The target is a DUF385 domain-containing protein from Candidatus Lokiarchaeota archaeon, possibly a single domain of it.

Target sequence: MEKKRRTPLEYRRYEDEIIIFAARGENATWVKNMRAYPKDVEATIGFHTFKPRIEFISEVGQKLKIIKWYIATYAKAARMLFGWDLENDDLETSNFEKLVNLLTMVLLHED

Starting minibinder: SEEEKEEIRDLIEELYSNPEESEELIEKVLEIMRTYEDYPVLEMDTIPISEDDEREDAKEAAAEALTILALILSDLENQ

A model of the two together, with the target as the first chain:
Amino acid sequence: MEKKRRTPLEYRRYEDEIIIFAARGENATWVKNMRAYPKDVEATIGFHTFKPRIEFISEVGQKLKIIKWYIATYAKAARMLFGWDLENDDLETSNFEKLVNLLTMVLLHED
Amino acid sequence: SEEEKEEIRDLIEELYSNPEESEELIEKVLEIMRTYEDYPVLEMDTIPISEDDEREDAKEAAAEALTILALILSDLENQ
């Protein structure tokens, strides 16, 4: 297990924390690798490489809050990354239960 | 910017054609990400669990790169 896999991922800053998402949830290979070998994870933003302290978000209320924030803030990206289409769903009345269950959400802490 | 759009389209086509052998193309994507400051992308480095996962990791990395390139291209087209 010497070779690391490089995966380009979108990140956002939610309340000053780095957050990333897996649209394939726990089936995403980088999620599986991260859970298996968390101490070997590195993240690079620009030219800055760090070993994050990894926190998976599992609380349903928090995931829902973040999903609503992301869709309201980055509608085009939400469509492409999560398959969400605001033109067919109203943000206030939409059932986000499917997205809460589908997405894996990870905070990357640089301590 | 027309040169940036053309480079991105070429990378998309190459990734689509050969996703399992994408490591060199991923480096090109990461270089674009480092210079295109208007879209936040990071490089996540992980250790594959197995050799079978390594092949699937390569396909997934290519798919993520394609999605990010599409987002950047769309952002450039709206300028």
């Amino acid at each position: 297990m010497e070779k690391k896999r490089r995966t380009p991922l979108e990140y956002r800053r939610y309340e000053d924390e780095i957050i990333i998402f897996a649209a394939r949830g726990e089936n995403a290979t980088w999620v599986k690798n991260m859970r298996a070998y968390p101490k070997d994870v590195e993240a690079t933003i620009g030219f800055h490489t760090f070993k994050p302290r990894i926190e998976f978000i599992s609380e349903v209320g928090q995931k829902l809050k973040i999903i609503k924030w992301y869709i309201a803030t980055y509608a085009k990206a939400a469509r492409m990354l999560f398959g969400w289409d605001l033109e067919n769903d109203d943000l206030e009345t939409s059932n986000f239960e499917k997205l809460v269950n589908l997405l894996t959400m990870v905070l990357l802490h640089e301590d | 910017s027309e040169e940036e759009k053309e480079e991105i389209r070429d990378l998309i086509e190459e990734l689509y054609s050969n996703p399992e052998e994408s490591e060199e193309l991923i480096e090109k994507v990461l270089e674009i990400m480092r210079t295109y400051e208007d879209y936040p992308v990071l490089e996540m480095d992980t250790i594959p669990i197995s050799e079978d996962d390594e092949r699937e990791d390569a396909k997934e990395a290519a798919a993520e790169a394609l999605t990010i390139l599409a987002l950047i291209l769309s952002d450039l087209e709206n300028q």

Every structure and change in binding described here was computed, not measured.

## Round 1: Leu42Lys

Leu42, in the binder's strand, made a backbone hydrogen bond with target Leu9 and packed against target Leu9, Tyr11, Ile20 and Ile45. With lysine there, the design was far less likely to bind, by the model, and the starting design remained the incumbent. No reliable bound arrangement emerged, probably because burying a charge among these hydrophobic side chains is costly.

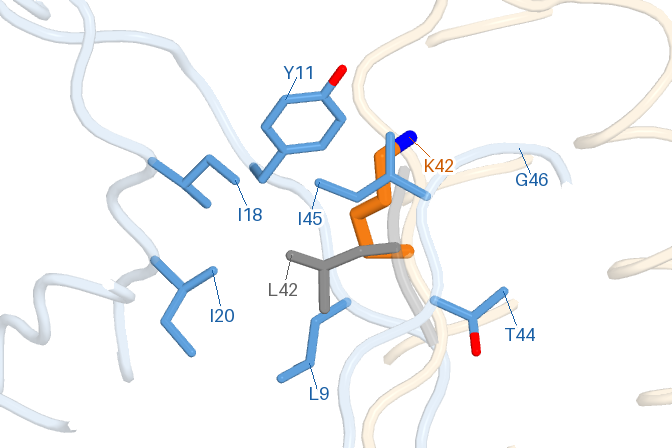
Leu42Lys near target Leu9, Tyr11, Ile20 and Ile45, with the old side chain gray, the new one orange and target residues blue. Here and below, any dashes link polar atoms that lie close in one sampled model; some don't hold up in repeat predictions, and the text doesn't count them.

## Round 2: Leu30Ile and Val41Arg

Binder Leu30, in the second helix, and Val41, in the strand, both rested on target Pro8. Replacing them was predicted to impair binding, and the pair was dropped. Ile30 lay against target Arg6, Arg41 only grazed the target, and binder Tyr39 lost hold of target Glu10. Less hydrophobic cover for Pro8 may have mattered, though neither substitution was tested alone.

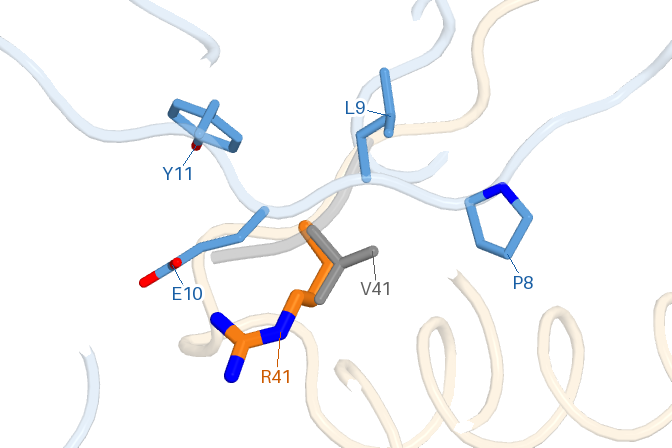
Val41Arg beside target Pro8, Leu9, Glu10 and Tyr11.

## Round 3: Asp45Val

The binder's strand residue Asp45 paired through its backbone with target Glu42, bringing like charges close together. Valine was predicted to be harmless but no better, so the incumbent stayed. Val45 kept the backbone bond and packed on target Lys4. Since removing the charge gained nothing, the repulsion was probably mild.

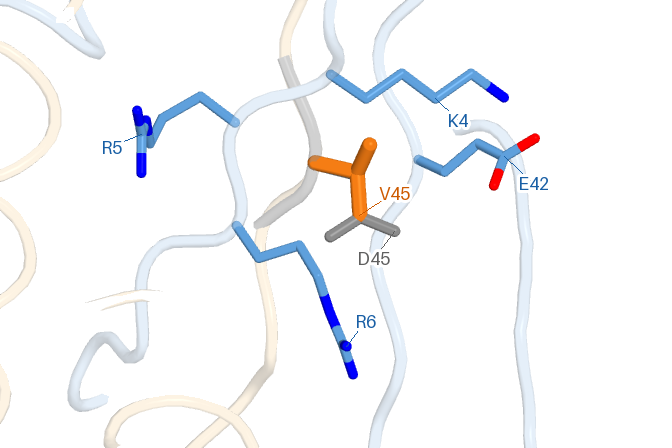
Asp45Val with target Lys4 and Glu42.

## Round 4: Glu64Leu

In the binder's third helix, Glu64 lay against target Thr7 and Leu9. The predicted effect of leucine was neutral, and it was not kept. Leu64 packed on target Pro8 and Leu9, while binder Met33 lost Pro8. The hydrophobic side chain seems to have redistributed the packing without improving it.

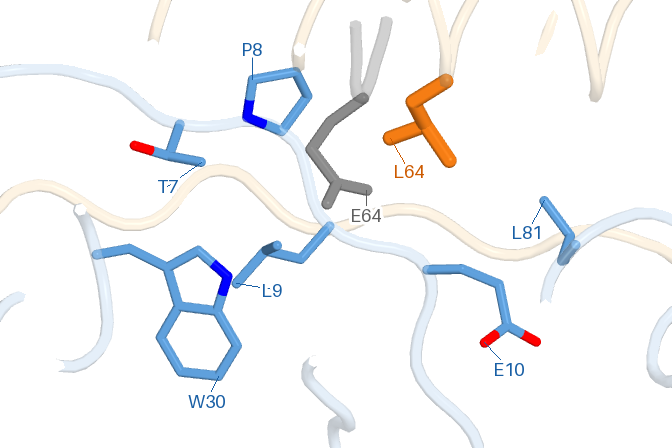
Glu64Leu near target Thr7, Pro8 and Leu9.

## Round 5: Glu23Leu

Glu23, in the binder's second helix, formed a salt bridge and a backbone hydrogen bond with target Arg6. The variant was expected to bind about as well as the incumbent, which stayed. Leu23 scarcely reached Arg6, suggesting that the original pairing contributed little, as is common for salt bridges exposed to water.

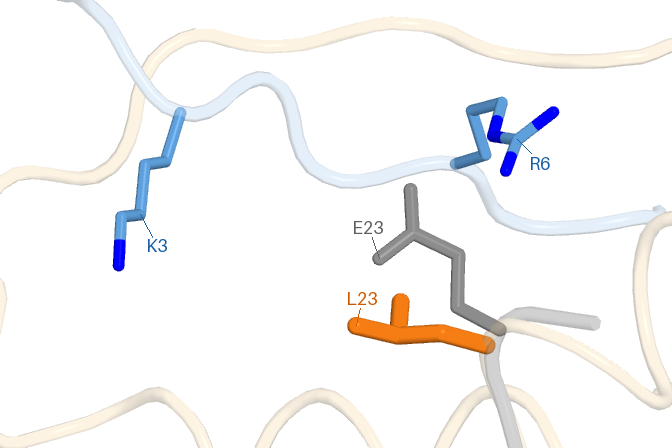
Glu23Leu beside target Lys3 and Arg6.

## Round 6: Tyr39Glu and Thr46Ser

The binder's loop residue Tyr39 hydrogen-bonded to and packed on target Glu10. Its strand residue Thr46 did the same with target Asn33 and paired with the backbone of target Arg5. Predicted binding was essentially unchanged, and neither substitution was carried forward. Glu39 made no lasting contact, and Ser46 kept only the backbone bond, so the original side-chain contacts appeared dispensable.

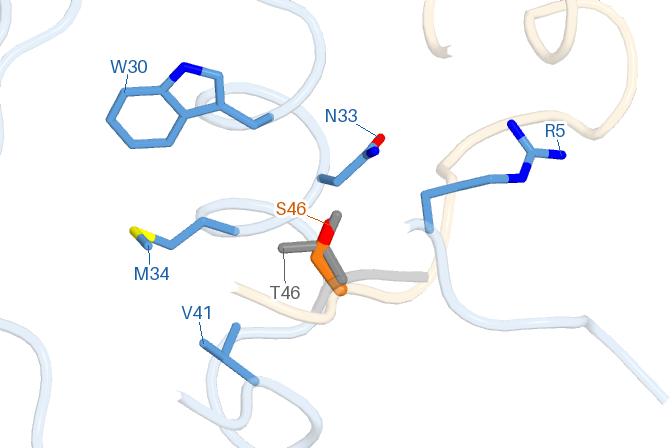
Thr46Ser near target Arg5, Trp30 and Asn33.

## Round 7: Thr67Tyr

Thr67, in the binder's third helix, touched target Leu81. Tyrosine left the design about as likely to bind, by the model, and was not adopted. Tyr67 reached target Met80 and Leu81 and hydrogen-bonded to target Glu10. However, binder Leu71 lost Leu81, so the larger ring may have traded one contact for another.

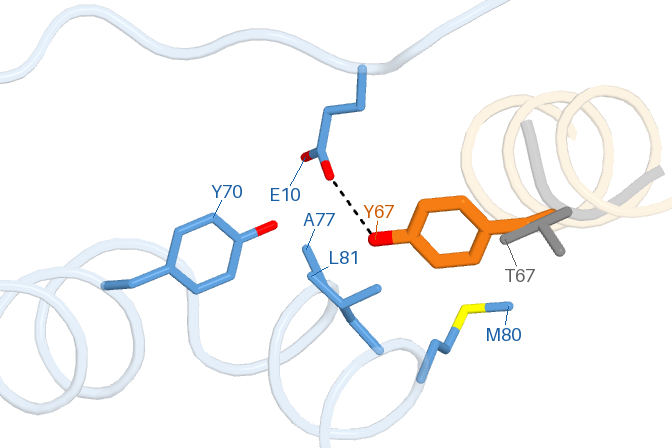
Thr67Tyr with target Glu10, Met80 and Leu81.

## Round 8: Glu27Val and Arg34Leu

Along the binder's second helix, Glu27 made a salt bridge with target Arg6, and Arg34 lay over target Gly46 and Phe47. The pair was predicted to be harmless, without displacing the incumbent. Val27 only brushed Arg6, while Leu34 retained Gly46. Neither original charge seemed essential.

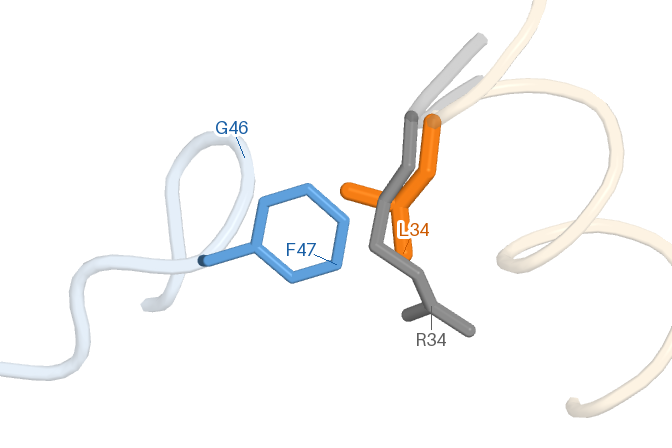
Arg34Leu beside target Gly46 and Phe47.

## Round 9: Pro40Trp and Glu56Lys

Pro40, just before the binder's strand, bonded to the backbone of target Tyr11 and packed on target Tyr11 and Arg12. Binder Glu56, in the third helix, hardly touched target Thr29. The predicted effect was neutral, and both substitutions were set aside. Trp40 kept the backbone bond and packed on target Glu10 and Arg12, while binder Tyr39 lost Glu10. Lys56 approached the like charge of target Lys32. Any gains and losses were apparently small or balanced.

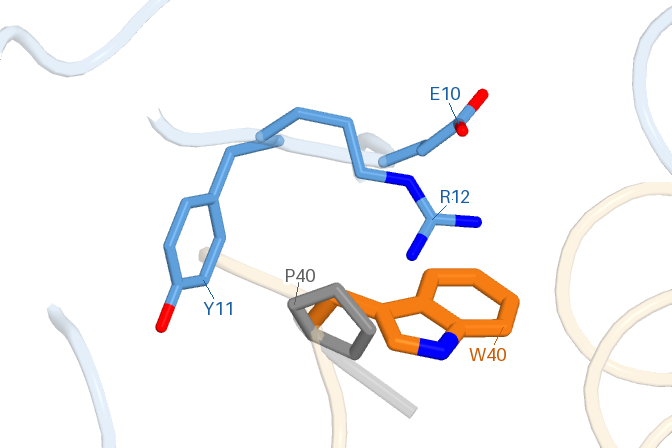
Pro40Trp near target Glu10, Tyr11 and Arg12.

## Round 10: Ser50Pro

Ser50, in the loop after the binder's strand, had no lasting contact with the target. Proline was predicted to improve binding, and this design became the incumbent. Pro50 only grazed target Tyr37, so its own contacts hardly explained the gain. Proline restricts the backbone and may have steadied the loop, where binder Asp52 now formed a salt bridge with target Arg5.

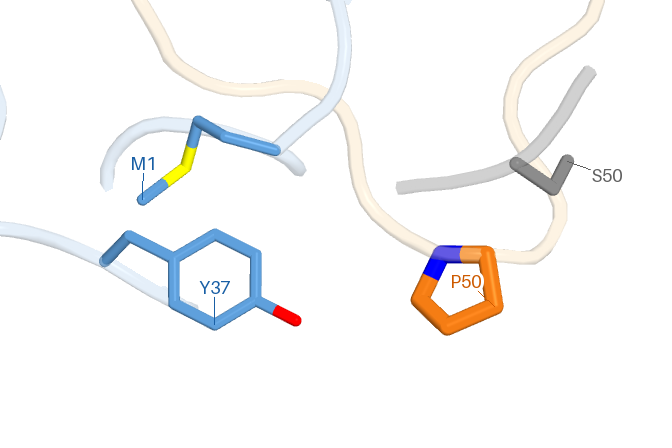
Ser50Pro with target Met1 and Tyr37.

## Round 11: Glu23Trp and Thr46Ile

In the new incumbent, binder Glu23 formed a salt bridge with target Lys3, while binder Thr46 still engaged target Arg5 and Asn33. The variant was expected to be a weaker binder and was discarded. Trp23 packed on Arg5. Ile46 kept its backbone bond and packed among target Trp30, Asn33, Met34 and Val41, but could not hydrogen-bond to Asn33. Binder Arg34 also left target Gly46 and Phe47 and approached the like charge of target Arg6. Earlier substitutions had shed the polar contacts at both positions harmlessly, so added bulk at one or both seemed the likelier cause.

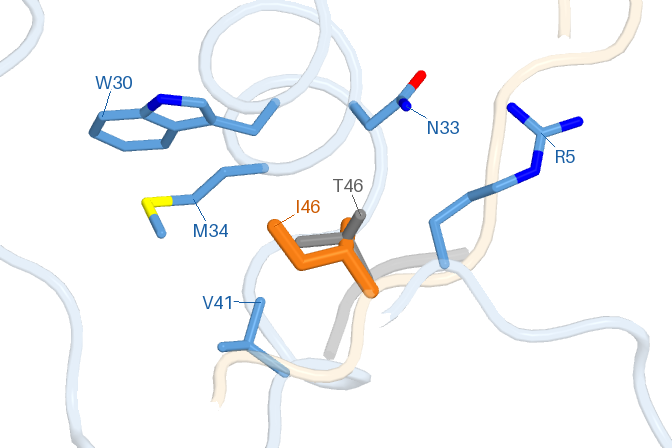
Thr46Ile among target Arg5, Trp30, Asn33, Met34 and Val41.

## Round 12: Met44Leu and Ala61Gln

The binder's strand residue Met44 paired with the backbone of target Thr7 and packed on target Leu9, Met34, Val41 and Leu108. Binder Ala61, in the third helix, barely reached target Arg6, Thr7 and Pro8. The predicted effect was positive, and both substitutions joined Pro50 in the incumbent.

Leu44 kept the backbone bond and most of the packing, exchanging Leu108 for target Ile20 and Trp30. Gln61 lay along target Arg5 and hydrogen-bonded to the backbone of Arg6, while binder Glu64 gained a salt bridge with Arg5. Branched leucine may have fitted the pocket better, and glutamine could span a gap that alanine could not, but their contributions could not be separated.

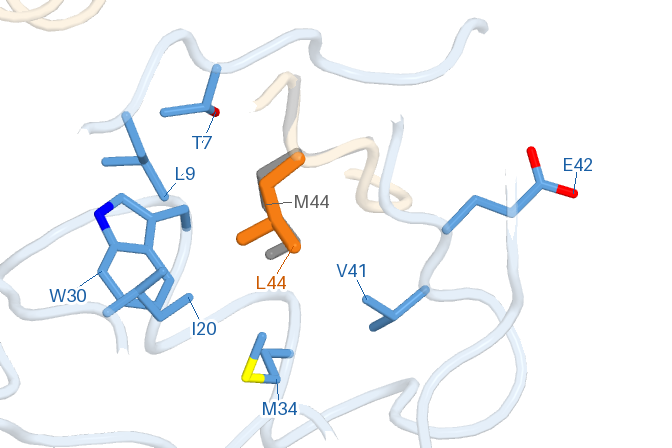
Met44Leu among target Leu9, Ile20, Trp30, Met34 and Val41.

## Round 13: Glu60Asp

Glu60, in the binder's third helix, formed a salt bridge with target Arg24 and hydrogen bonds with the side chain and backbone of target Thr29. Shortening it was predicted to be harmful, so glutamate stayed. Asp60 preserved these contacts, which therefore did not explain the loss. Maintaining them with a shorter side chain may have shifted the helix, since binder Glu64 lost its salt bridge with target Arg5. Aspartate is also less favorable in helices.

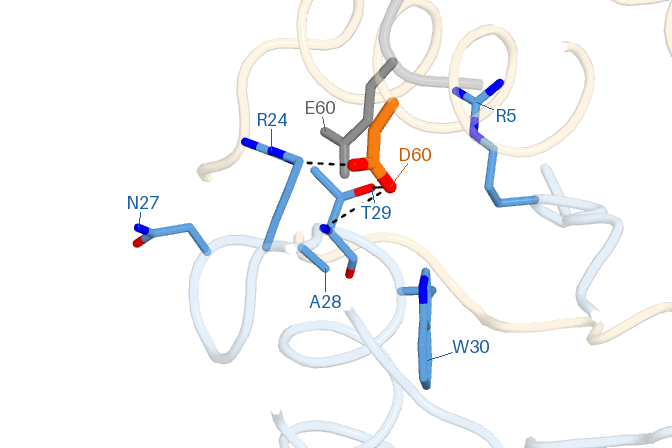
Glu60Asp near target Arg5, Arg24 and Thr29.

## Round 14: Asp45Ser and Pro48Glu

Binder Asp45 now packed on target Lys4 as well as pairing with target Glu42, and the binder's loop residue Pro48 rested on target Lys3. Together the substitutions made the design less likely to bind, by the model, and were dropped. Ser45 kept only its backbone bond. Glu48 gained a backbone bond with Lys3, a hydrogen bond to target Asn33 and a salt bridge with target Arg5. Meanwhile, binder Asp57 lost Arg5, and binder Gln61 lost its bond to target Arg6. Competition for Arg5 or a looser loop could have been responsible, though Ser45 may have contributed.

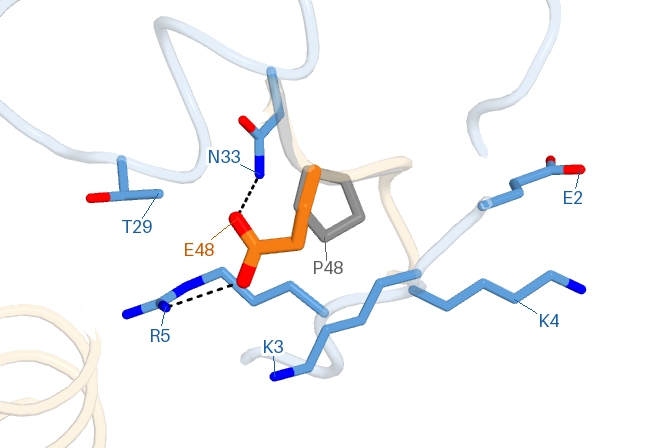
Pro48Glu with target Lys3, Arg5 and Asn33.

## Round 15: Leu71Lys

Leu71, in the binder's third helix, covered target Ala77, Met80 and Leu81. Lysine was predicted to impair binding severely and was rejected. Lys71 still touched Met80 but formed a salt bridge with target Glu10, leaving Ala77 and Leu81. Binder Leu42 also lost target Ile20. The new charge pair probably could not repay the lost hydrophobic packing.

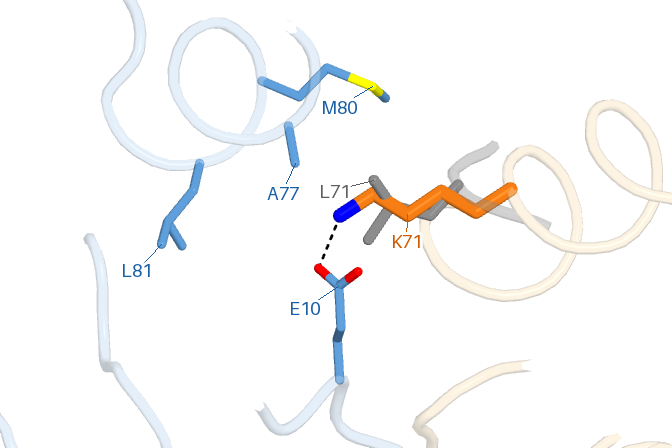
Leu71Lys beside target Glu10, Ala77, Met80 and Leu81.

## Round 16: Val41Leu

By now, the binder's strand residue Val41 only skimmed target Leu9, Glu10, Tyr11 and Ile45. Leucine was predicted to be harmless but offered no advantage, so valine stayed. Leu41 likewise made only glancing contact, suggesting that a modestly larger hydrophobic side chain had little to gain here.

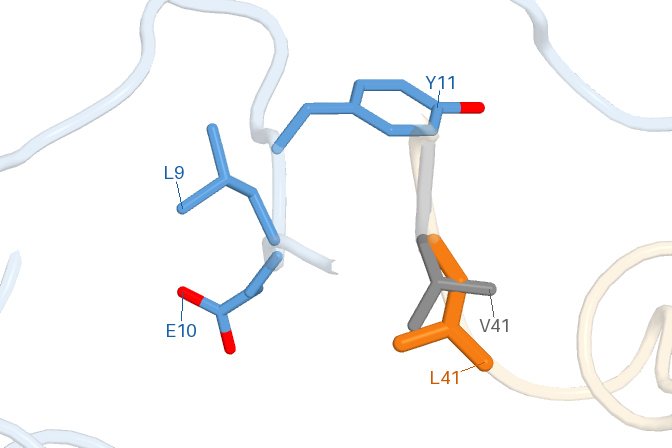
Val41Leu near target Leu9, Glu10 and Tyr11.

## Round 17: Val29Trp and Arg34Val

In the binder's second helix, Val29 scarcely reached target Pro8, while Arg34 lay on target Gly46 and Phe47. This variant was expected to be a much weaker binder, and the incumbent stood. Trp29 packed on Pro8, but binder Met33 lost that contact, and Val34 made no lasting contact. Tryptophan may have crowded the helix, or valine may have been too short to reach Gly46 as leucine had. The substitutions were not tested separately.

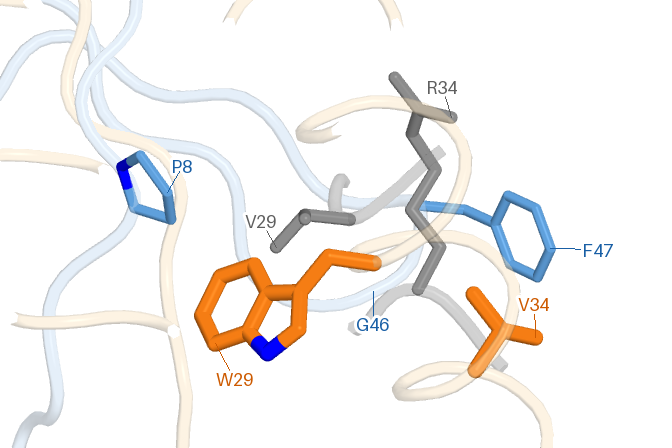
Arg34Val and Val29Trp with target Pro8, Gly46 and Phe47.

## What the predictions favor

The best design came from round 12 and carried Met44Leu, Ser50Pro and Ala61Gln. Its interface was modelled confidently, and it was expected to be a much stronger binder than the starting design.

Final sequence: SEEEKEEIRDLIEELYSNPEESEELIEKVLEIMRTYEDYPVLELDTIPIPEDDEREDAKEQAAEALTILALILSDLENQ

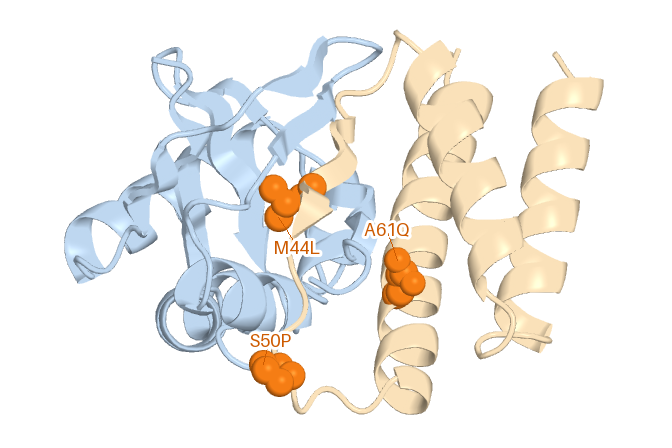
The final complex, with the target pale blue, the binder pale orange and the side chains that differ from the start as orange spheres.

The predictions favored a binder strand that paired with the target's backbone from Arg5 to Tyr11 on one side, and at Glu42 and Thr44 on the other. Binder positions 42 and 71 needed hydrophobic side chains, with leucine covering target Leu9, Tyr11, Ile20 and Ile45 from the first, and Ala77, Met80 and Leu81 from the second.

The model also preferred proline at binder position 50, glutamate over aspartate at 60, and the combination of a hydrophobic leucine at 44 with a hydrogen-bonding glutamine at 61. Binder positions 23, 27, 39, 40, 45, 64 and 67 each tolerated some change without predicted gain.

Above all, the predictions argued against lysine at either hydrophobic anchor. More tentatively, because these came from paired substitutions, they disfavored tryptophan at binder position 23 or 29, valine at 34, arginine at 41, isoleucine at 46 and the loss of Pro48. New contacts that displaced existing ones often brought no predicted benefit.